The target is a bacterial acyltransferase.

Target sequence: MRFFILLLYYGFLRFLPATDNAYWIFSLFRKTRSWVGHFLFDQCGKQINIEHGANFGTGRGISIGDRSGIGIRAKIRGPLHIGSDVMMGPDVIILTSTHEISRTDIPMREQGGGTGKEDRTVVIGDDVWIGTRVIILPGVKIGSGAVIAAGAVVSRNVPDFAIVGGVPARVIKMRK

Starting binder: GEEEYLAERRRDVRNDGYSEDAVNLFVDHLRTDLAIRRTKSLKKKLALVKKFYEKFKHNEYVGDAVFVLMMTVAAN

In silico complex, binder last:
Amino acid sequence: MRFFILLLYYGFLRFLPATDNAYWIFSLFRKTRSWVGHFLFDQCGKQINIEHGANFGTGRGISIGDRSGIGIRAKIRGPLHIGSDVMMGPDVIILTSTHEISRTDIPMREQGGGTGKEDRTVVIGDDVWIGTRVIILPGVKIGSGAVIAAGAVVSRNVPDFAIVGGVPARVIKMRK
Amino acid sequence: GEEEYLAERRRDVRNDGYSEDAVNLFVDHLRTDLAIRRTKSLKKKLALVKKFYEKFKHNEYVGDAVFVLMMTVAAN
Repeated sequence: MRFFILLLYYGFLRFLPATDNAYWIFSLFRKTRSWVGHFLFDQCGKQINIEHGANFGTGRGISIGDRSGIGIRAKIRGPLHIGSDVMMGPDVIILTSTHEISRTDIPMREQGGGTGKEDRTVVIGDDVWIGTRVIILPGVKIGSGAVIAAGAVVSRNVPDFAIVGGVPARVIKMRK
Repeated sequence: GEEEYLAERRRDVRNDGYSEDAVNLFVDHLRTDLAIRRTKSLKKKLALVKKFYEKFKHNEYVGDAVFVLMMTVAAN
């Protein structure tokens, strides 16, 4: 079953038109695409939205809460937790893998993957708004109620209700 | 590009523990799907599906892959 759903998603469903169109037929495409999350993700909430072109590998290691969306052309991988009511703009990249770089006497490609000394899991809380072209680095924890401005590169944890932006992202202000 | 996309898909499925036979089918299924989308002739689309079937006819997933390829043929 799982392998068939992977064939179906990457071979067909991910190419169905984007859901930002008002025509009812495109809402059906979104619903069809989105229900594959129940088969592929480790945990999948109700009424999630998987937008056109989303790339989540095999889905293992991903959990997503109710009414959250994976944005158009998102590139995400587990280990990743997404809470409920998360809005994600187009072209978001969430990185959860790294490469060993501690030795300088051999090429980095020969050092293998990360050492496992630090948790690579990205955690996104509830009611988070992630802007277009945001990049989130491994191990980052984003607090509930946060807003991540478009184009930000998030290399550090984001407090609850913070508005962050820039490269690297910094707190611009707090919501009230 | 297409080759970078396919290489990433290969890594994803391989890292999920699937056999090399399954990984090869998965990648070639996606390559064939993209070729079908670029082809206007129904006869040529069906030839692409037939070529894929003959390559993988002893693979346990060939039926599932051909089903999805035929969906792409019908929609394009």

All structures and binding changes described here come from computer predictions for each variant, and none has been measured.

## E8Q and M71E

What happens when E8Q and M71E are made together? The binder's Glu8, in helix 1, forms a salt bridge with the target's Arg77, while Met71, in helix 4, rests against the target's Leu8 and Phe12.

Computed binding drops sharply, and the mutant has no reliable placement. Losing an ion pair and bringing a charge into a hydrophobic patch could both contribute.

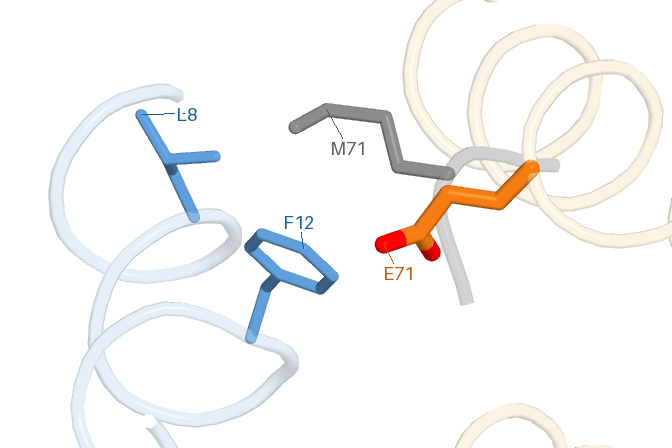
M71E near the target's Leu8 and Phe12, overlaid on the earlier pose, with the old side chain gray, the new one orange and target residues blue. In every panel, a dashed line is a polar contact in that particular model; the discussion ignores those that don't recur across predictions.

## E8Q

What does E8Q do alone, with Met71 intact? It neutralizes the binder's partner for the target's Arg77.

The modelled interaction gets weaker, again with an uncertain pose. Glutamine cannot form the salt bridge, which probably explains this. The steeper fall of the double mutant suggests that M71E adds harm of its own.

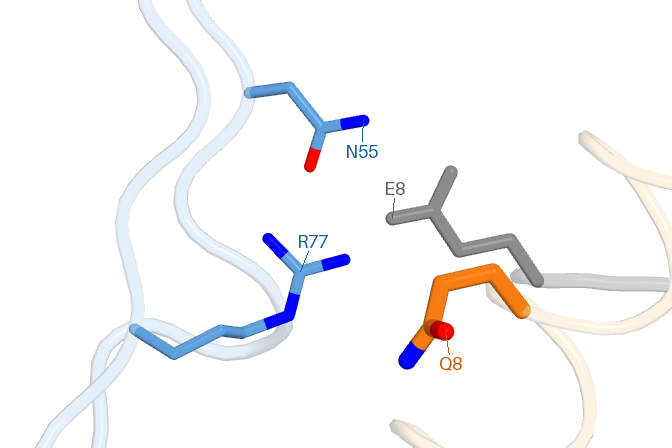
E8Q with the target's Asn55 and Arg77.

## D64N

How does removing a charge in helix 4 play out? D64N replaces an aspartate lying against the target's Phe4.

This mutant scores above the starting binder and becomes the working design. Asn64 keeps the same contact, so the gain may arise because a neutral amide is easier to shield from water beside an aromatic ring.

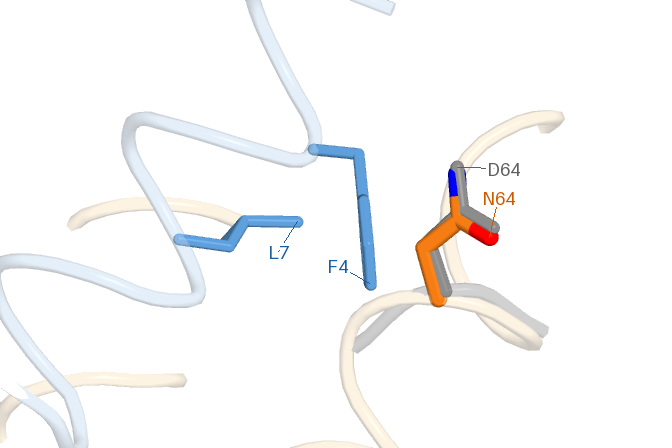
D64N with the target's Phe4 and Leu7.

## A65Y

Is there room for a ring at binder position 65? A65Y enlarges the helix 4 alanine that touches the target's Leu7.

The calculation strongly disfavors it and finds no dependable binding arrangement. Tyrosine is probably too bulky for a spot where the helices approach closely.

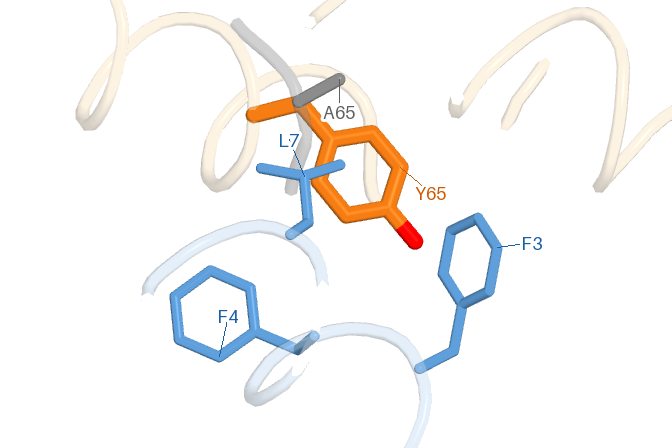
A65Y with the target's Phe3, Phe4 and Leu7.

## Y5A and D16Q

What follows from pairing Y5A with D16Q in helix 1? The binder's Tyr5 leans on the target's Arg14. Asp16 forms salt bridges with Arg2 and Arg60, hydrogen-bonds to Thr58, and nestles against Thr58 and Arg60.

The mutant scores far below the working design, and its position on the target is unclear. Losing the charge between two arginines is a plausible cause, though the two replacements cannot be separated here.

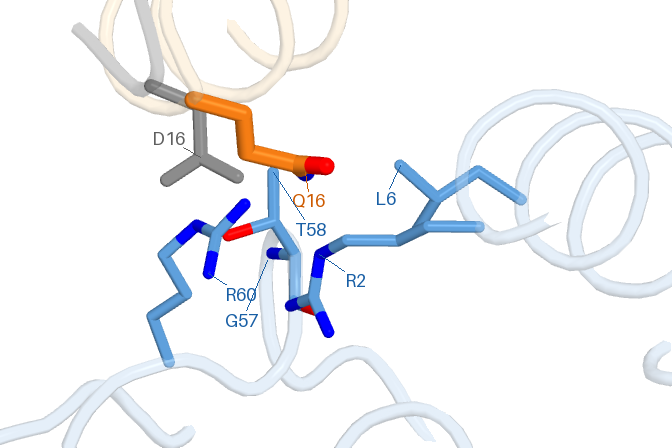
D16Q overlaid on the earlier pose, with the target's Arg2, Leu6, Gly57, Thr58 and Arg60.

## D16S

Can a small hydroxyl side chain stand in for Asp16? D16S changes only this partner of the target's Arg2, Thr58 and Arg60.

The modelled interaction becomes much weaker, with no trustworthy pose. Serine can hydrogen-bond but, like glutamine, is neutral, which suggests that the arginines need a negative charge here.

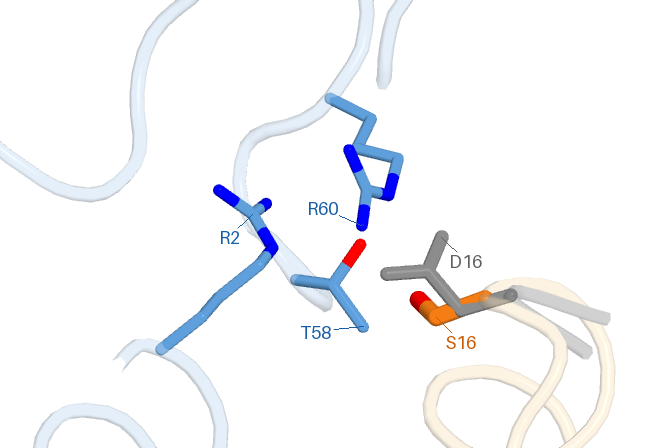
D16S overlaid on the earlier pose, with the target's Arg2, Thr58 and Arg60.

## L30Y

How does an aromatic residue fare at position 30? L30Y replaces a helix 2 leucine that sits against the target's Tyr10.

Computed binding goes down a long way. Tyr30 makes no consistent contact with the target. The binder's Leu25 now reaches Leu7, but Leu34 loses Phe15 and Ala65 loses Leu7, so the larger ring seems to shift the surrounding fit.

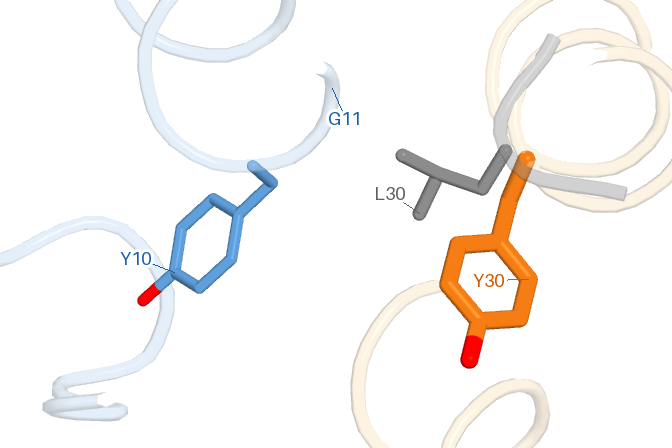
L30Y with the target's Tyr10 and Gly11.

## A65R

What about a long, flexible side chain at position 65? A65R puts one in place of the methyl group facing the target's Leu7.

It is heavily disfavored by the calculation, and the complex cannot be modelled with confidence. As with tyrosine, crowding is the likely problem, perhaps worsened by burying a charge.

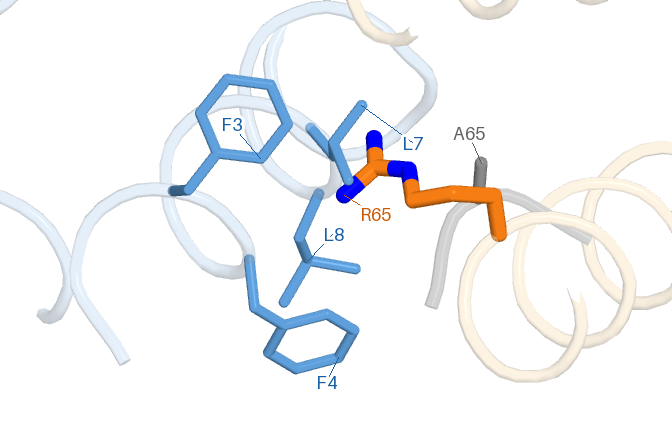
A65R overlaid on the earlier pose, with the target's Phe3, Phe4, Leu7 and Leu8.

## R9Y

What does R9Y do in helix 1? The binder's Arg9 lies along the target's Tyr10 and hydrogen-bonds to Asn55, while sitting near the like charge of Arg77.

The mutant scores well below the working design and lacks a convincing pose. Although it removes a possible repulsion, a rigid ring may be unable to serve both Tyr10 and Asn55 as a flexible chain does.

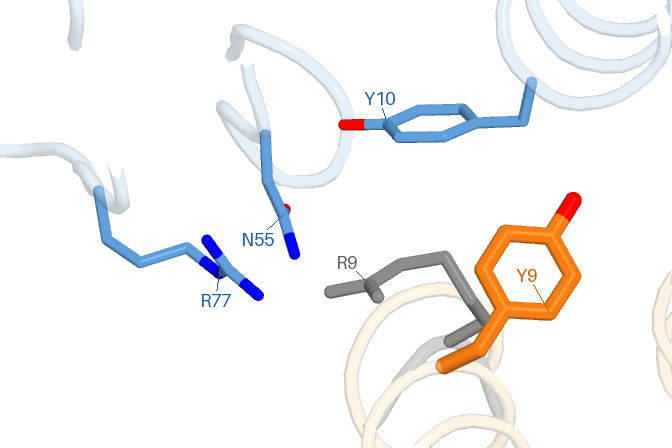
R9Y overlaid on the earlier pose, with the target's Tyr10, Asn55 and Arg77.

## D33N and Y61H

How do D33N and Y61H act in combination? Asp33, in helix 2, covers the target's Gly11, and Tyr61, in helix 4, meets Phe3.

The modelled interaction gets stronger, and both replacements join D64N in the working design. His61 still meets Phe3, while Asn33 stays against Gly11 and adds a hydrogen bond to its backbone. An amide can donate such a bond where a carboxylate cannot, a plausible benefit, but neither replacement is tested alone.

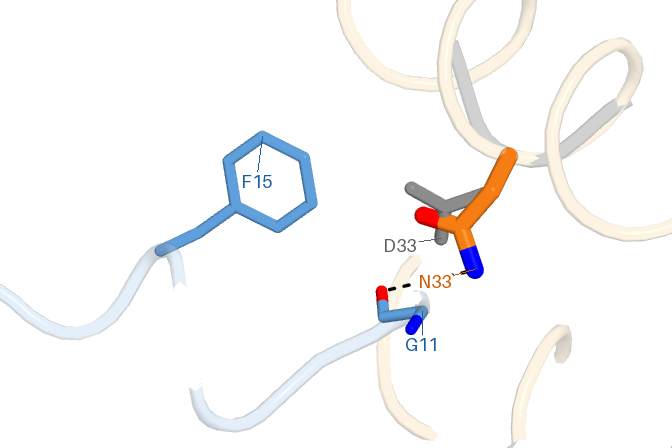
D33N with the target's Gly11 and Phe15.

## Y5F

Does the hydroxyl of the binder's Tyr5 matter? Y5F removes it from a ring that now only grazes the target's Tyr10, Arg14 and Asn55.

Computed binding is essentially unchanged, so Tyr5 stays. Phe5 settles against Arg14, and the hydroxyl appears to contribute little.

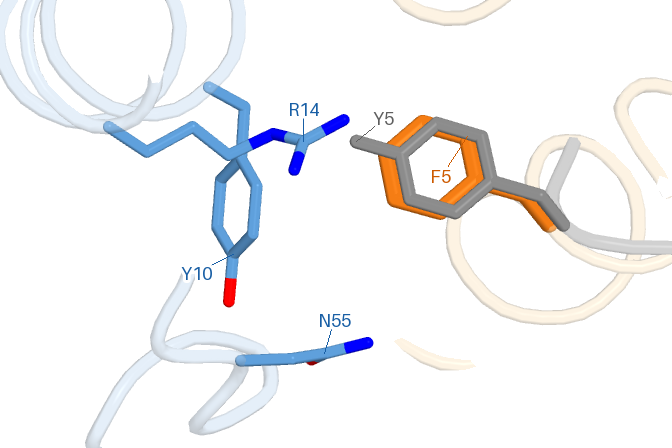
Y5F with the target's Tyr10, Arg14 and Asn55.

## Y18E

What is the effect of an acid in the loop after helix 1? Y18E replaces a tyrosine resting on the target's Phe3.

The calculation disfavors this mutant. Glu18 still touches Phe3 but forms no salt bridge, and a carboxylate is presumably a poorer neighbor for that ring than another aromatic.

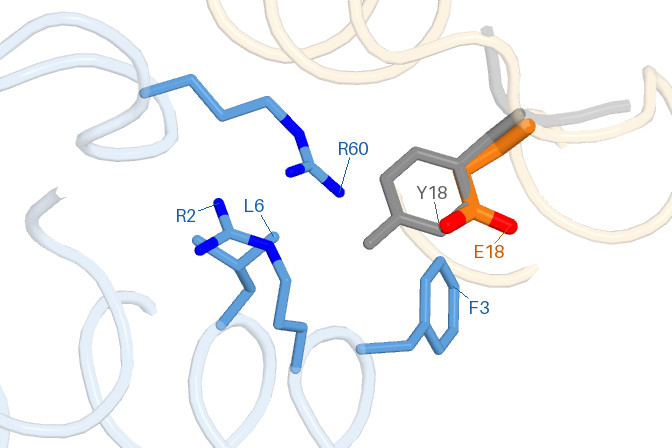
Y18E with the target's Arg2, Phe3, Leu6 and Arg60.

## R9K

Does the kind of positive side chain at position 9 matter? R9K swaps the arginine that contacts the target's Tyr10 and Asn55 for lysine.

Computed binding goes up, and R9K enters the working design. Lys9 keeps both contacts and remains near Arg77. The binder's neighboring Glu8 gains a hydrogen bond to Asn55 and a salt bridge with Lys75, and recovers its bridge with Arg77, which had lapsed along the way. The slimmer lysine may leave Glu8 more room.

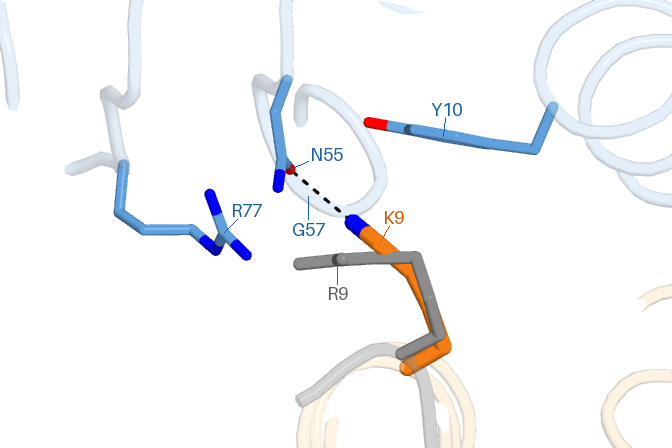
R9K with the target's Tyr10, Asn55, Gly57 and Arg77.

## M71L

How does another hydrophobic residue compare at position 71? M71L replaces the methionine spanning the target's Leu8 and Phe12.

The mutant scores about level with the working design, which keeps Met71. Leu71 contacts only Phe12, suggesting that nonpolar character matters more here than exact reach.

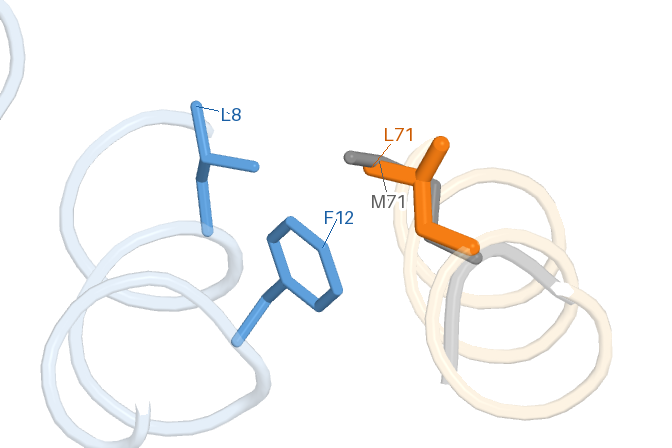
M71L with the target's Leu8 and Phe12.

## H29F and N64D

What results from making H29F while restoring aspartate with N64D? His29, in helix 2, touches the target's Leu7, and Asn64 touches Phe4.

The modelled interaction holds roughly steady, and neither replacement is kept. Phe29 reaches Gly11 as well as Leu7, and Asp64 stays on Phe4. Since asparagine was favored at 64 earlier, a gain at 29 might be offsetting a loss, though this pair cannot establish that.

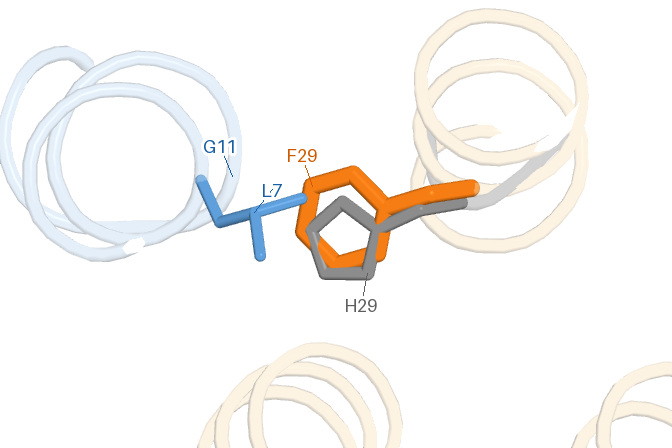
H29F with the target's Leu7 and Gly11.

## F26M and R37E

How does helix 2 respond to F26M with R37E? Phe26 lies among the target's Phe3, Leu6, Leu7 and Tyr10. Arg37 hydrogen-bonds to the Gly11 backbone and rests on Phe15.

Computed binding goes down. Met26 keeps the other neighbors but loses Tyr10, and Glu37 has no lasting target contact. The binder's Asn33 and Thr72 also lose hydrogen bonds to the Gly11 backbone, and Leu34 leaves Phe15. Either replacement could be loosening this region.

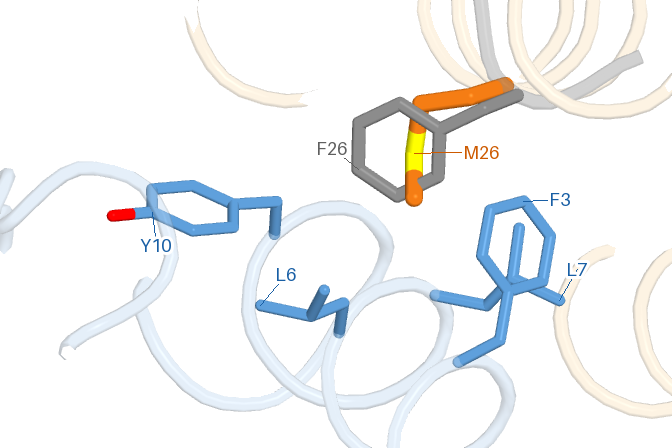
F26M with the target's Phe3, Leu6, Leu7 and Tyr10.

## What the predictions favor

The best design carries R9K, D33N, Y61H and D64N. It scores far above the starting binder, with a confidently predicted interface.

Final binder: GEEEYLAEKRRDVRNDGYSEDAVNLFVDHLRTNLAIRRTKSLKKKLALVKKFYEKFKHNEHVGNAVFVLMMTVAAN

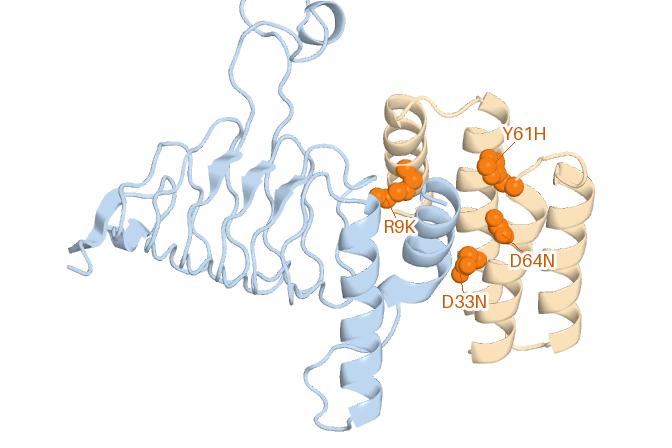
The final complex, with the target pale blue, the binder pale orange and side chains that differ from the start as orange spheres.

Along the target's hydrophobic helix, from Phe3 to Phe15, the predictions favor a close, largely nonpolar fit: an aromatic at binder position 18, leucine at 30, a small residue at 65, and methionine or leucine at 71. Phe26 and Val68 each span several target residues. Neutral asparagine is preferred over aspartate at 64. Asn33, favored together with His61, joins Arg37 and Thr72 in hydrogen-bonding to the Gly11 backbone.

At the target's positively charged loops, the predictions favor acids at binder positions 8 and 16, with Asp12 also pairing with Arg77, and a slender lysine at 9. They argue against neutralizing Glu8 or Asp16, putting tyrosine at 9 or 30, enlarging Ala65, and placing glutamate at 18 or, probably, 71.